# Editing a nanobody against Asaia BcsD

The target is the cellulose biosynthesis protein BcsD from Asaia.

Target sequence: MISPDFSLFIHSLATELELQAGAEESDALLFSIGKRVAARLPLPHCHTTASFELECNAILALIGWGRIALEYDPQKNILHLYINDHPQVGALGKPVGTWFASFYAGALTAWFAQTGETVTLRHVTAASGNGLAFAVDARD

Starting nanobody, numbered sequentially along the chain: QVQLQESGGGLVQAGGSLRLSCAASGNSYLTFTVGWYRQAPGKEREFVAAISLLGRTNYADSVKGRFTISRDNAKNTVYLQMNSLKPEDTAVYYCASRYGGYWGQGTQVTVSS

Predicted structure:
């Protein structure tokens, strides 16, 4: 049995969303989709960043949507969240690379909330061109 | 597994101060929300204060303005500064993770009149 290849459809959908709604509204939609996915795939109770990373990665592995790493910088007192091997959109053109950033922000914000941690994920520049990175903020 | 260890309890006169520490050990990176609870003899355990991963605090009404919870994520340690202590603050103080998943062994605080 041959599985469908959704790449062209997803690329076309991403392009059409950006053209019709603009980047801001497209990001809000992706964030909401991410929250819905997290509600459908809830975490067990997590009490540490290590268990959160492990359990999120177990879910992401089931759906093939990359992996996360949490890294704390004690000098700046910043918690970073990196995403690698995420699905790519824009390999064939625009929108490029990191279109799923808002989807991940929605899902991970909702997964944090399931642990009792209310956070905002601020998108930051990843060291690798293909990865996504966030700073984990309480507000602002 | 997370192991929590309380320290800093003791005997103090009314109006005095103590600082409790809750050190997390094991192989975790950072603890999520950690709370302080207390239990006096013959009473049920009650909430005192909590601090989230990113520093949001919440206090029981009975300790607001007298107690301050804080955390040092570089040391993975949560502190409870207790000022203006009263005899009714006498209890065993426990630190615990959210949902009661991990508890420390407790530290005795005794406030004499």
């Amino acid at each position: 049995m041959i599985s469908p290849d959704f790449s062209l459809f997803i690329h076309s959908l991403a392009t059409e969303l950006e053209l019709q709604a603009g980047a801001e509204e497209s990001d809000a939609l992706l964030f909401s989709i991410g929250k819905r996915v997290a509600a459908r795939l809830p975490l067990p109770h997590c009490h540490t960043t290590a268990s959160f990373e492990l359990e999120c990665n177990a879910i992401l592995a089931l759906i093939g949507w990359g992996r996360i790493a949490l890294e704390y910088d004690p000098q700046k007192n910043i918690l970073h969240l990196y995403i690698n091997d995420h699905p790519q959109v824009g390999a064939l053109g625009k929108p490029v690379g990191t279109w799923f950033a808002s989807f991940y922000a929605g899902a991970l914000t909702a997964w944090f909330a399931q642990t009792g941690e209310t956070v905002t994920l601020r998108h930051v520049t990843a060291a690798s061109g293909n990865g996504l990175a966030f700073a984990v903020d309480a507000r602002d | 597994q997370v192991q929590l260890q309380e320290s800093g309890g003791g005997l103090v006169q009314a109006g005095g101060s103590l600082r409790l520490s809750c050190a997390a050990s094991g192989n975790s990176y950072l603890t999520f929300t950690v709370g302080w609870y207390r239990q006096a003899p013959g009473k049920e355990r009650e909430f005192v204060a909590a601090i989230s991963l990113l520093g949001r605090t919440n206090y029981a009404d009975s300790v607001k303005g007298r107690f301050t919870i804080s955390r040092d994520n570089a040391k993975n340690t949560v502190y409870l500064q207790m000022n203006s202590l009263k005899p009714e603050d006498t209890a065993v103080y426990y630190c615990a993770s959210r949902y009661g998943g991990y508890w420390g062994q407790g530290t005795q605080v005794t406030v004499s009149s």

Every structure and binding effect described here comes from computational prediction, with nothing measured in the lab.

## F32K

The predicted effect of F32K, in the binder's CDR1 loop, is strongly negative. In the parent, Phe32 nestles among the target's Cys46, His47, Thr48, Thr49, Phe52, Phe112, Thr115 and Glu117. The lysine mutant has no reliable binding pose, probably because a flexible, charged chain is a poor substitute for a ring in this partly aromatic pocket.

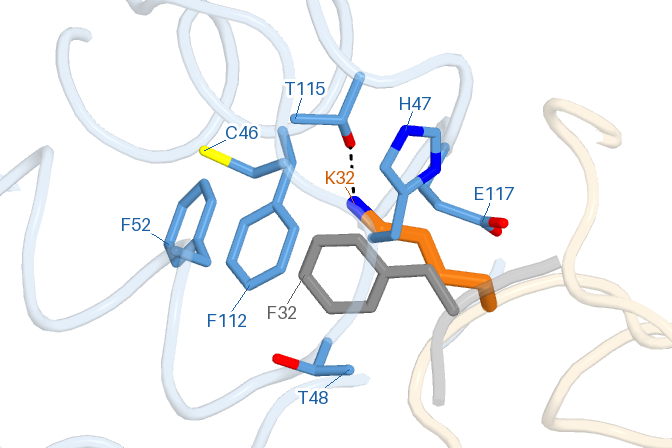
F32K, with the old side chain in gray, the new one in orange and target residues, including Phe52 and Phe112, in blue. In every panel, a dashed line is a polar contact in that particular model; the text goes by what most predictions agree on, which may be fewer bonds.

## F32Y + L54N + G101W

This mutant edits all three CDR loops, with a large negative predicted effect. It adds a hydroxyl to the pocket ring, puts a polar residue where binder Leu54 lay against the target's Val119 and Val136, and introduces bulk near target His47. No dependable complex emerges to show which matters most.

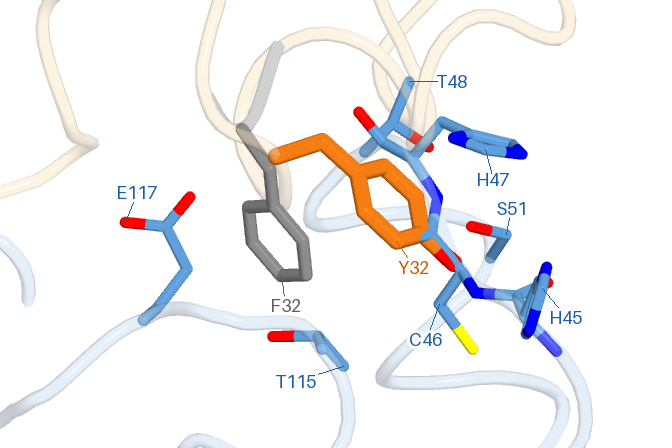
F32Y laid onto the parent's pose, near target His47, Thr48 and Thr115.

## Y29F + Y99F + G101E

Together, these edits have a positive predicted effect, and the mutant becomes the parent. Binder Phe29 still rests on target Ala50, while Phe99, in CDR3, keeps the target's His45 and His47 and adds Thr115.

The clearest change is at binder position 101. Glycine only grazed target His47, whereas glutamate packs against both histidines and hydrogen bonds to them. A carboxylate is a natural partner for histidine, so this may explain the gain, though the edits are not tested separately.

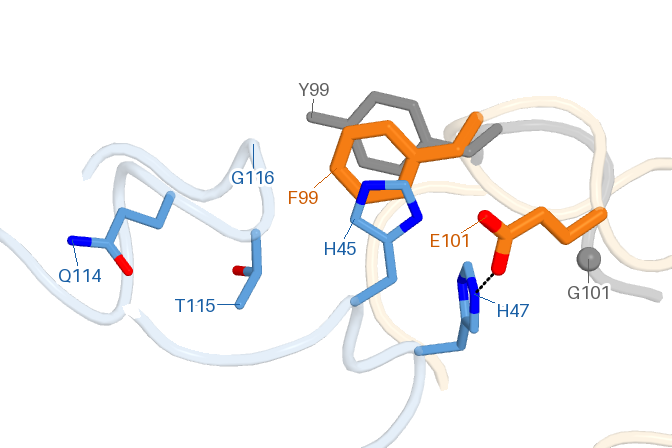
Y99F and G101E beside target His45, His47 and Thr115.

## L30R + F32P + F99W

The predicted effect here is sharply negative, and the binder cannot be placed with confidence. The parent's Leu30 and Phe32 form backbone hydrogen bonds with target Thr49 and His47, respectively. Proline removes both the aromatic ring and a backbone NH, which could disrupt that arrangement. The new charge at binder position 30 and the larger ring at 99 may also contribute.

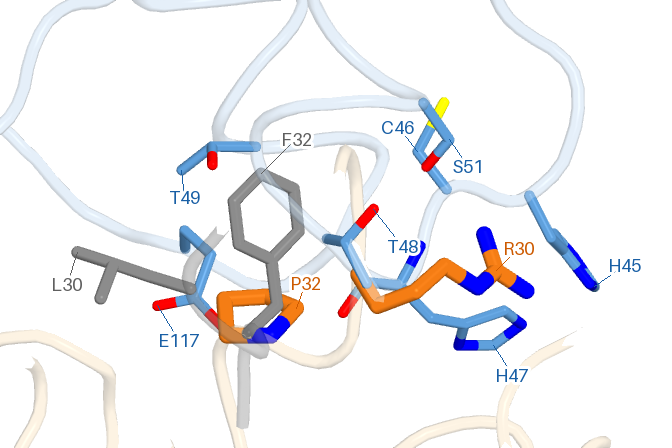
F32P and L30R overlaid on the parent's pose, with target His47, Thr48 and Thr49.

## R98T

On its own, this CDR3 edit has a positive predicted effect and is carried forward. Binder Arg98 lay against target Gly116 and hydrogen bonded through its backbone to His47. Threonine instead packs against His47 and bonds to the backbone of target Thr115. The binder's Ser97 and Phe99 lose their packing with His47, but the short, polar side chain seems to fit well enough to compensate.

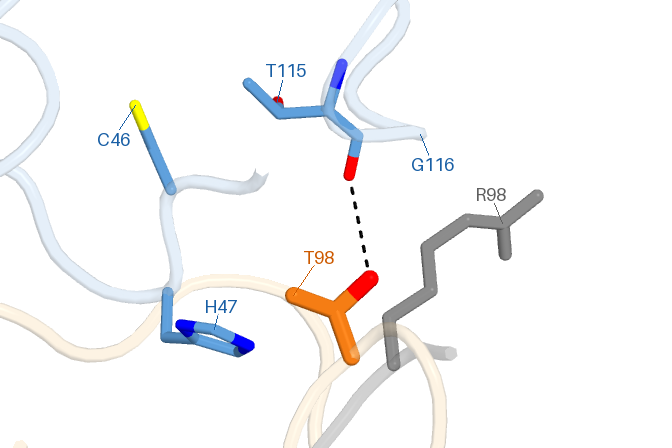
R98T among target Cys46, His47, Thr115 and Gly116.

## F32H

Swapping binder Phe32 for histidine has a strongly negative predicted effect. The well-packed phenyl ring gives way to a smaller, more polar one, and no convincing pose remains. The pocket by target Phe52 and Phe112 appears to need hydrophobic character as well as a flat shape.

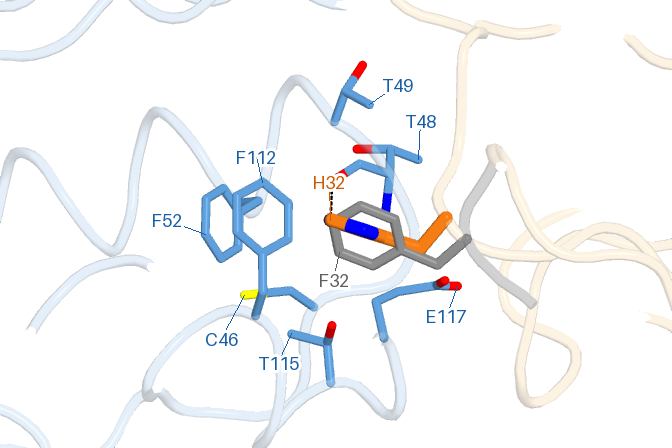
F32H with target Thr49, Phe52, Phe112 and Thr115.

## L30R + L53P + E101Y

For this combination, the predicted effect is heavily negative. In the parent, Leu30 touches target Tyr72, Leu53 in CDR2 makes a backbone hydrogen bond to target Glu117, and Glu101 engages the target's histidine pair. Proline could distort CDR2, and tyrosine removes the carboxylate, but without a trustworthy pose the cause stays open.

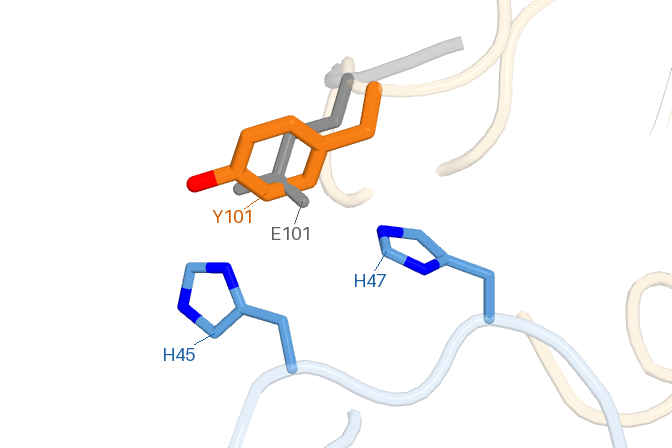
E101Y placed on the parent's pose beside target His45 and His47.

## R56D

The predicted effect of this CDR2 charge reversal is about neutral, so the parent stays. Binder Arg56 hydrogen bonded to the backbone of target Arg139, while aspartate only brushes Thr118 and Ala138. Nearby, binder Leu54 gains contact with target Val119. Either the lost bond matters little or the new packing offsets it.

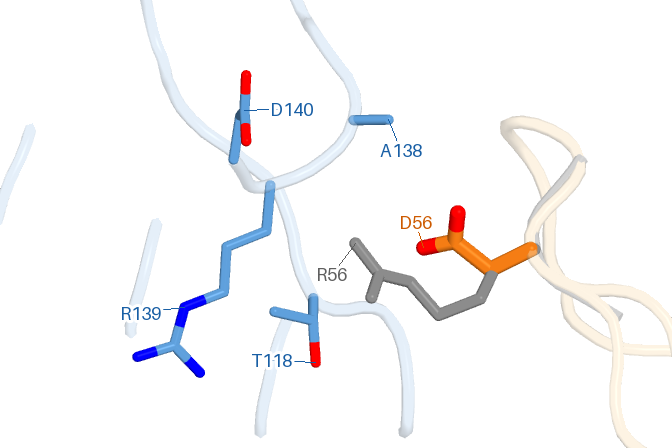
R56D near target Thr118, Ala138 and Arg139.

## T31V + S52A

This pair has a positive predicted effect, and both edits join the parent. Each removes a hydroxyl at the interface's fringe. Before and after, binder residue 31 in CDR1 only skims target His47 and Thr48, and residue 52 in CDR2 hardly reaches target Glu117. Binder Leu53 also loses its packing against target Thr49. The contacts do not explain the gain.

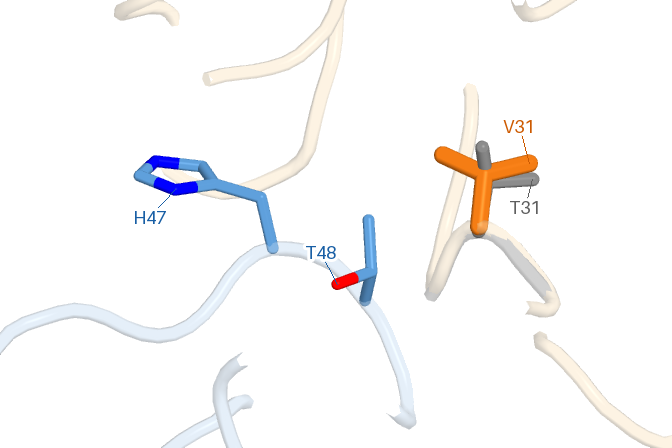
T31V next to target His47 and Thr48.

## F29T + F32H

Replacing both CDR1 phenylalanines has a large negative predicted effect. Binder Thr29 keeps target Ala50 but loses Thr48. His32 sits in the pocket this time, adding hydrogen bonds to target Thr115 and the Thr48 backbone, yet it loses Cys46, and binder Thr98 lets go of His47 and Thr115. Since F32H also fares badly alone, polar bonds seem a poor trade for the phenyl ring's packing.

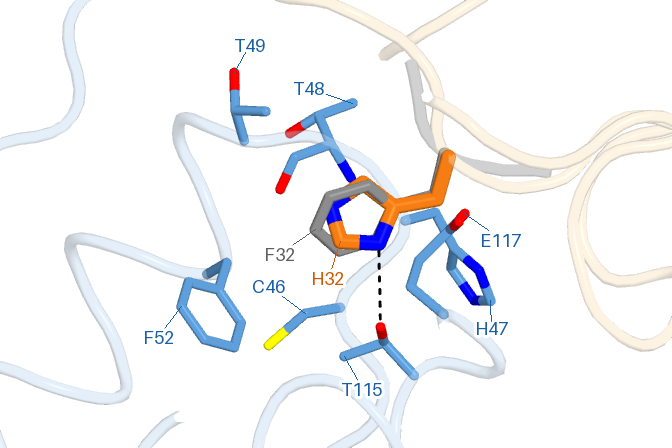
F32H surrounded by target His47, Thr48, Phe52 and Thr115.

## F32K + A52V + S97P

The predicted effect is strongly negative, with no credible bound arrangement. The parent's Ala52 and Ser97 make only glancing contact with target Glu117 and His47, respectively. F32K is damaging by itself and could account for the result, so little can be learned about its companions.

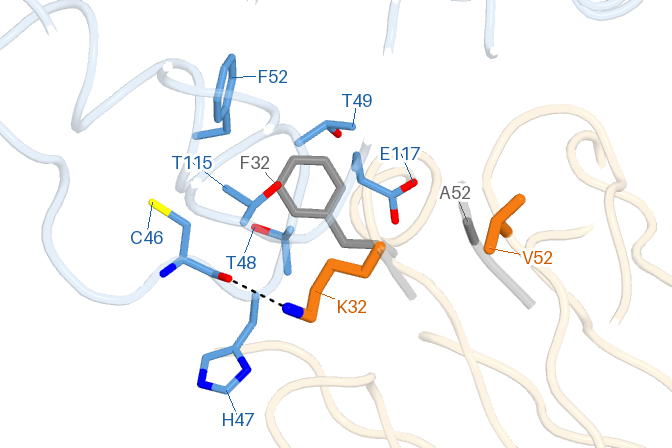
F32K and A52V with the target's His47, Phe52 and Glu117.

## F29Y + T98R + F99Y

Restoring these three starting residues has a negative predicted effect. Binder Tyr29 trades target Thr48 for Thr49. Arg98 bonds to target His47 and the Thr115 backbone, Tyr99 bonds to the backbone of target Gln114, and binder Ser97 regains His47. The setback agrees with the earlier gain from R98T, but the contacts do not explain it: extra hydrogen bonds need not mean a better design.

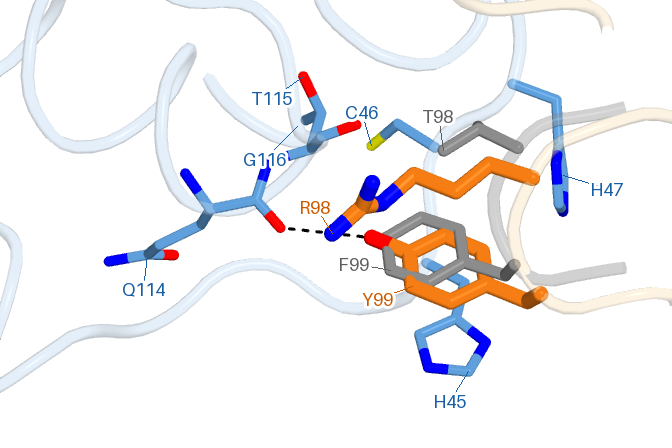
F99Y and T98R alongside target His47, Gln114 and Thr115.

## T33R + L53E

These two new charges have a severely negative predicted effect, leaving the pose uncertain. The parent's Thr33, in CDR1, and Leu53 both hydrogen bond to target Glu117. Arginine might look like a good partner for that acid, but it may be too long for threonine's place, while a glutamate at binder position 53 could repel Glu117.

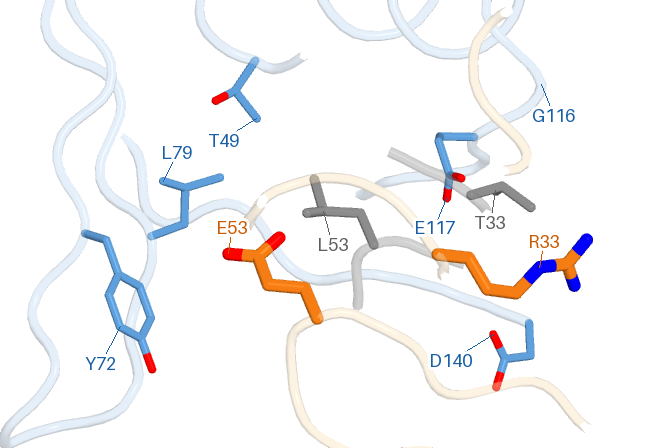
L53E and T33R near target Thr49, Tyr72 and Glu117.

## F32W + S97R

Enlarging these two side chains gives a strongly negative predicted effect and no reliable complex. Tryptophan may be too big for the pocket that holds binder Phe32, and arginine may crowd target His47, which Ser97 scarcely touched. Either edit could be responsible.

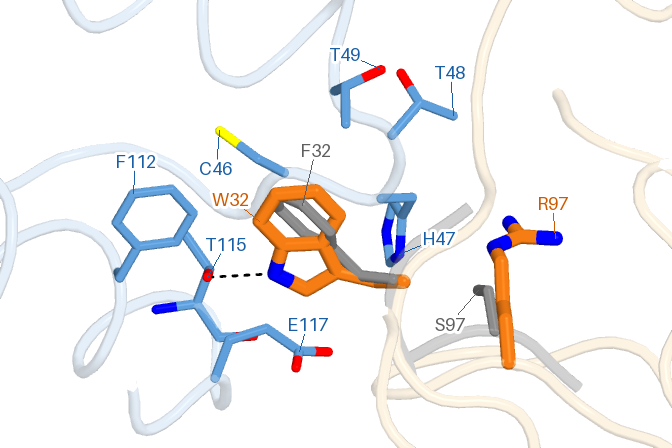
F32W and S97R with target His47, Phe112 and Thr115.

## S97R + E101F

This CDR3 mutant has a large negative predicted effect. Arg97 does pack against target His47, but Phe101 finds no stable contact where glutamate bonded to both histidines. The binder's Thr98 and Tyr102 also lose His47, and Thr98 loses its bond to target Thr115. The likely cost is the unravelling of this network.

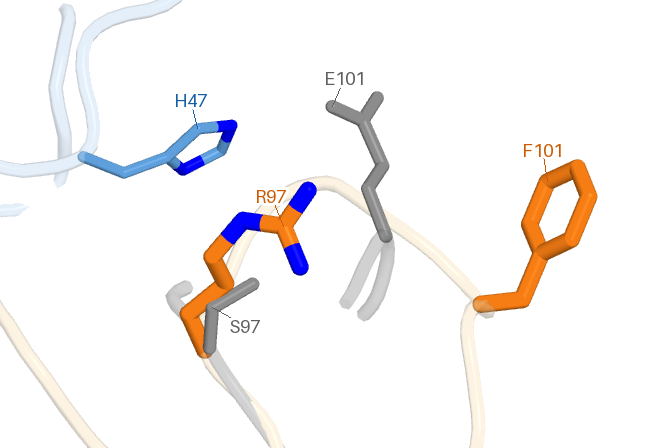
E101F and S97R around target His47, with the parent laid onto the mutant's pose.

## L30D + F32A + E101D

The predicted effect of shortening these residues is steeply negative, and no clear pose emerges. Alanine would leave binder Phe32's pocket mostly empty, Asp30 puts a charge where leucine met target Thr49 and Tyr72, and Asp101 may fall short of the target's histidines. Their contributions cannot be separated.

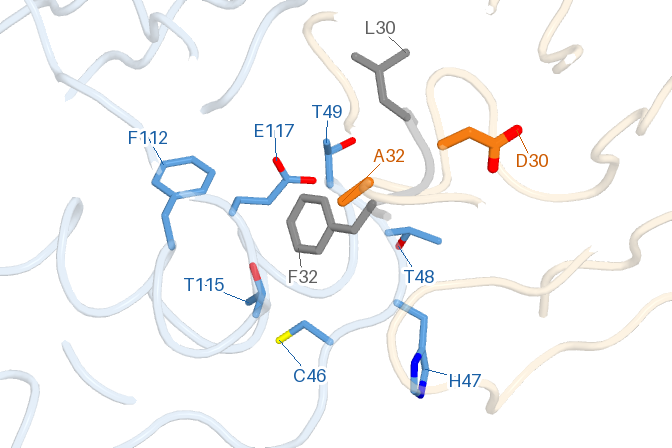
F32A and L30D beside target Thr48, Thr49 and Phe112.

## L30E + L54T + F99Y

Here the predicted effect is negative. Binder Glu30 keeps the backbone bonds to target Thr49 but exchanges packing on it for another hydrogen bond. Thr54 loses target Val136, while Tyr99 adds bonds to the backbones of target Cys46 and Gln114. All three edits add polarity, and the new bonds may not repay the lost packing and the cost of shedding water.

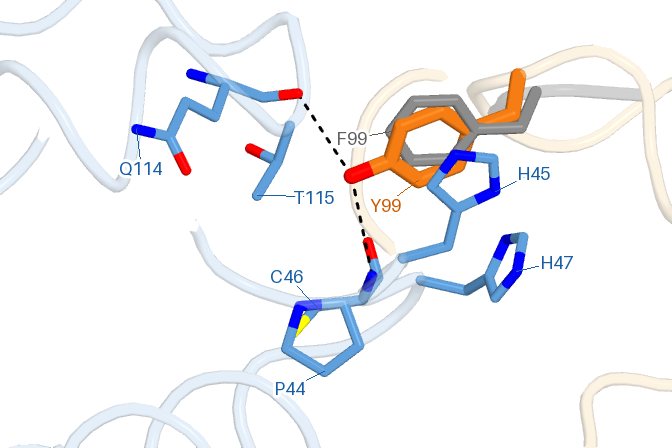
F99Y among target His45, Cys46, His47 and Gln114.

## F29S + L30S + F99L

Trimming these hydrophobic side chains has a strongly negative predicted effect. Binder Ser29 bonds to the backbone of target Ala50 but loses Thr48. Ser30 keeps its backbone bonds to target Thr49 without packing against it, and Leu99 holds target His45 but loses Thr115. Contacts shift elsewhere too, with binder Leu53 moving its packing from target Glu117 to Tyr72. Reduced hydrophobic coverage is a plausible cause.

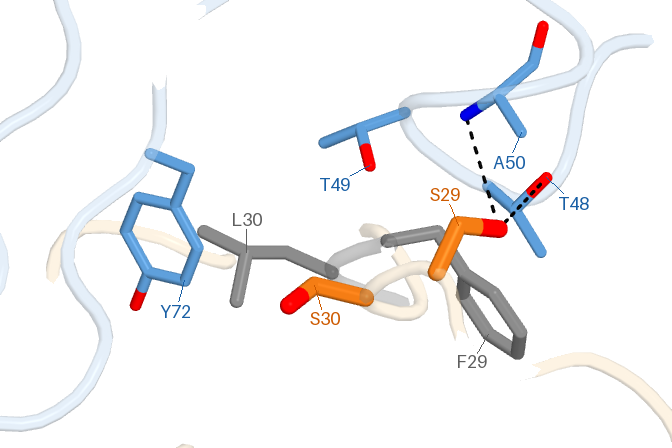
L30S and F29S with target Thr48, Thr49, Ala50 and Tyr72.

## Y29F + T31V + S52A + R98T + Y99F + G101E

The best design is the parent established by T31V + S52A, which carries these six edits. Their combined predicted effect relative to the start is strongly positive, and the interface is modelled with confidence.

Final sequence: QVQLQESGGGLVQAGGSLRLSCAASGNSFLVFTVGWYRQAPGKEREFVAAIALLGRTNYADSVKGRFTISRDNAKNTVYLQMNSLKPEDTAVYYCASTFGEYWGQGTQVTVSS

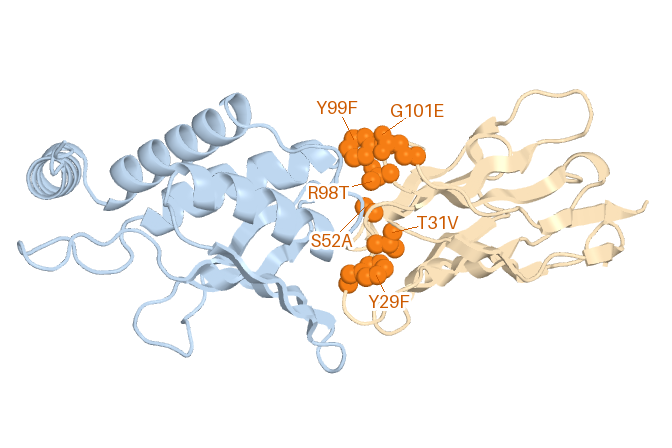
The whole final complex, with the target in pale blue, the binder in pale orange and side chains that differ from the start as orange spheres.

## What BcsD wants from a binder

The predictions favor phenylalanine at binder position 32, seated by the target's Phe52 and Phe112. Every mutant that replaces it fares far worse, although only lysine and histidine are tested alone. They also favor hydrophobic support from binder Phe29 on target Thr48 and Ala50, Leu30 on Thr49 and Tyr72, and Leu54 on the strand from Val136 to Ala138. Binder Thr33 and Leu53 hold target Glu117 through hydrogen bonds.

In CDR3, the preferred set is a compact threonine at 98, phenylalanine at 99 and glutamate at 101, which together with Tyr102 engage the target's His45, His47 and Thr115. Of these, only threonine's benefit is isolated. Valine at binder position 31 and alanine at 52 are favored as a pair, for unclear reasons.

The predictions argue against replacing binder Phe32 or Glu101, making the hydrophobic supports small or polar, adding charges around target Glu117, and putting proline in the binding loops or arginine at position 97. Most of those warnings rest on combined edits. Several mutants gain hydrogen bonds and still fall behind, which suggests that on this surface a new bond is seldom worth giving up good packing.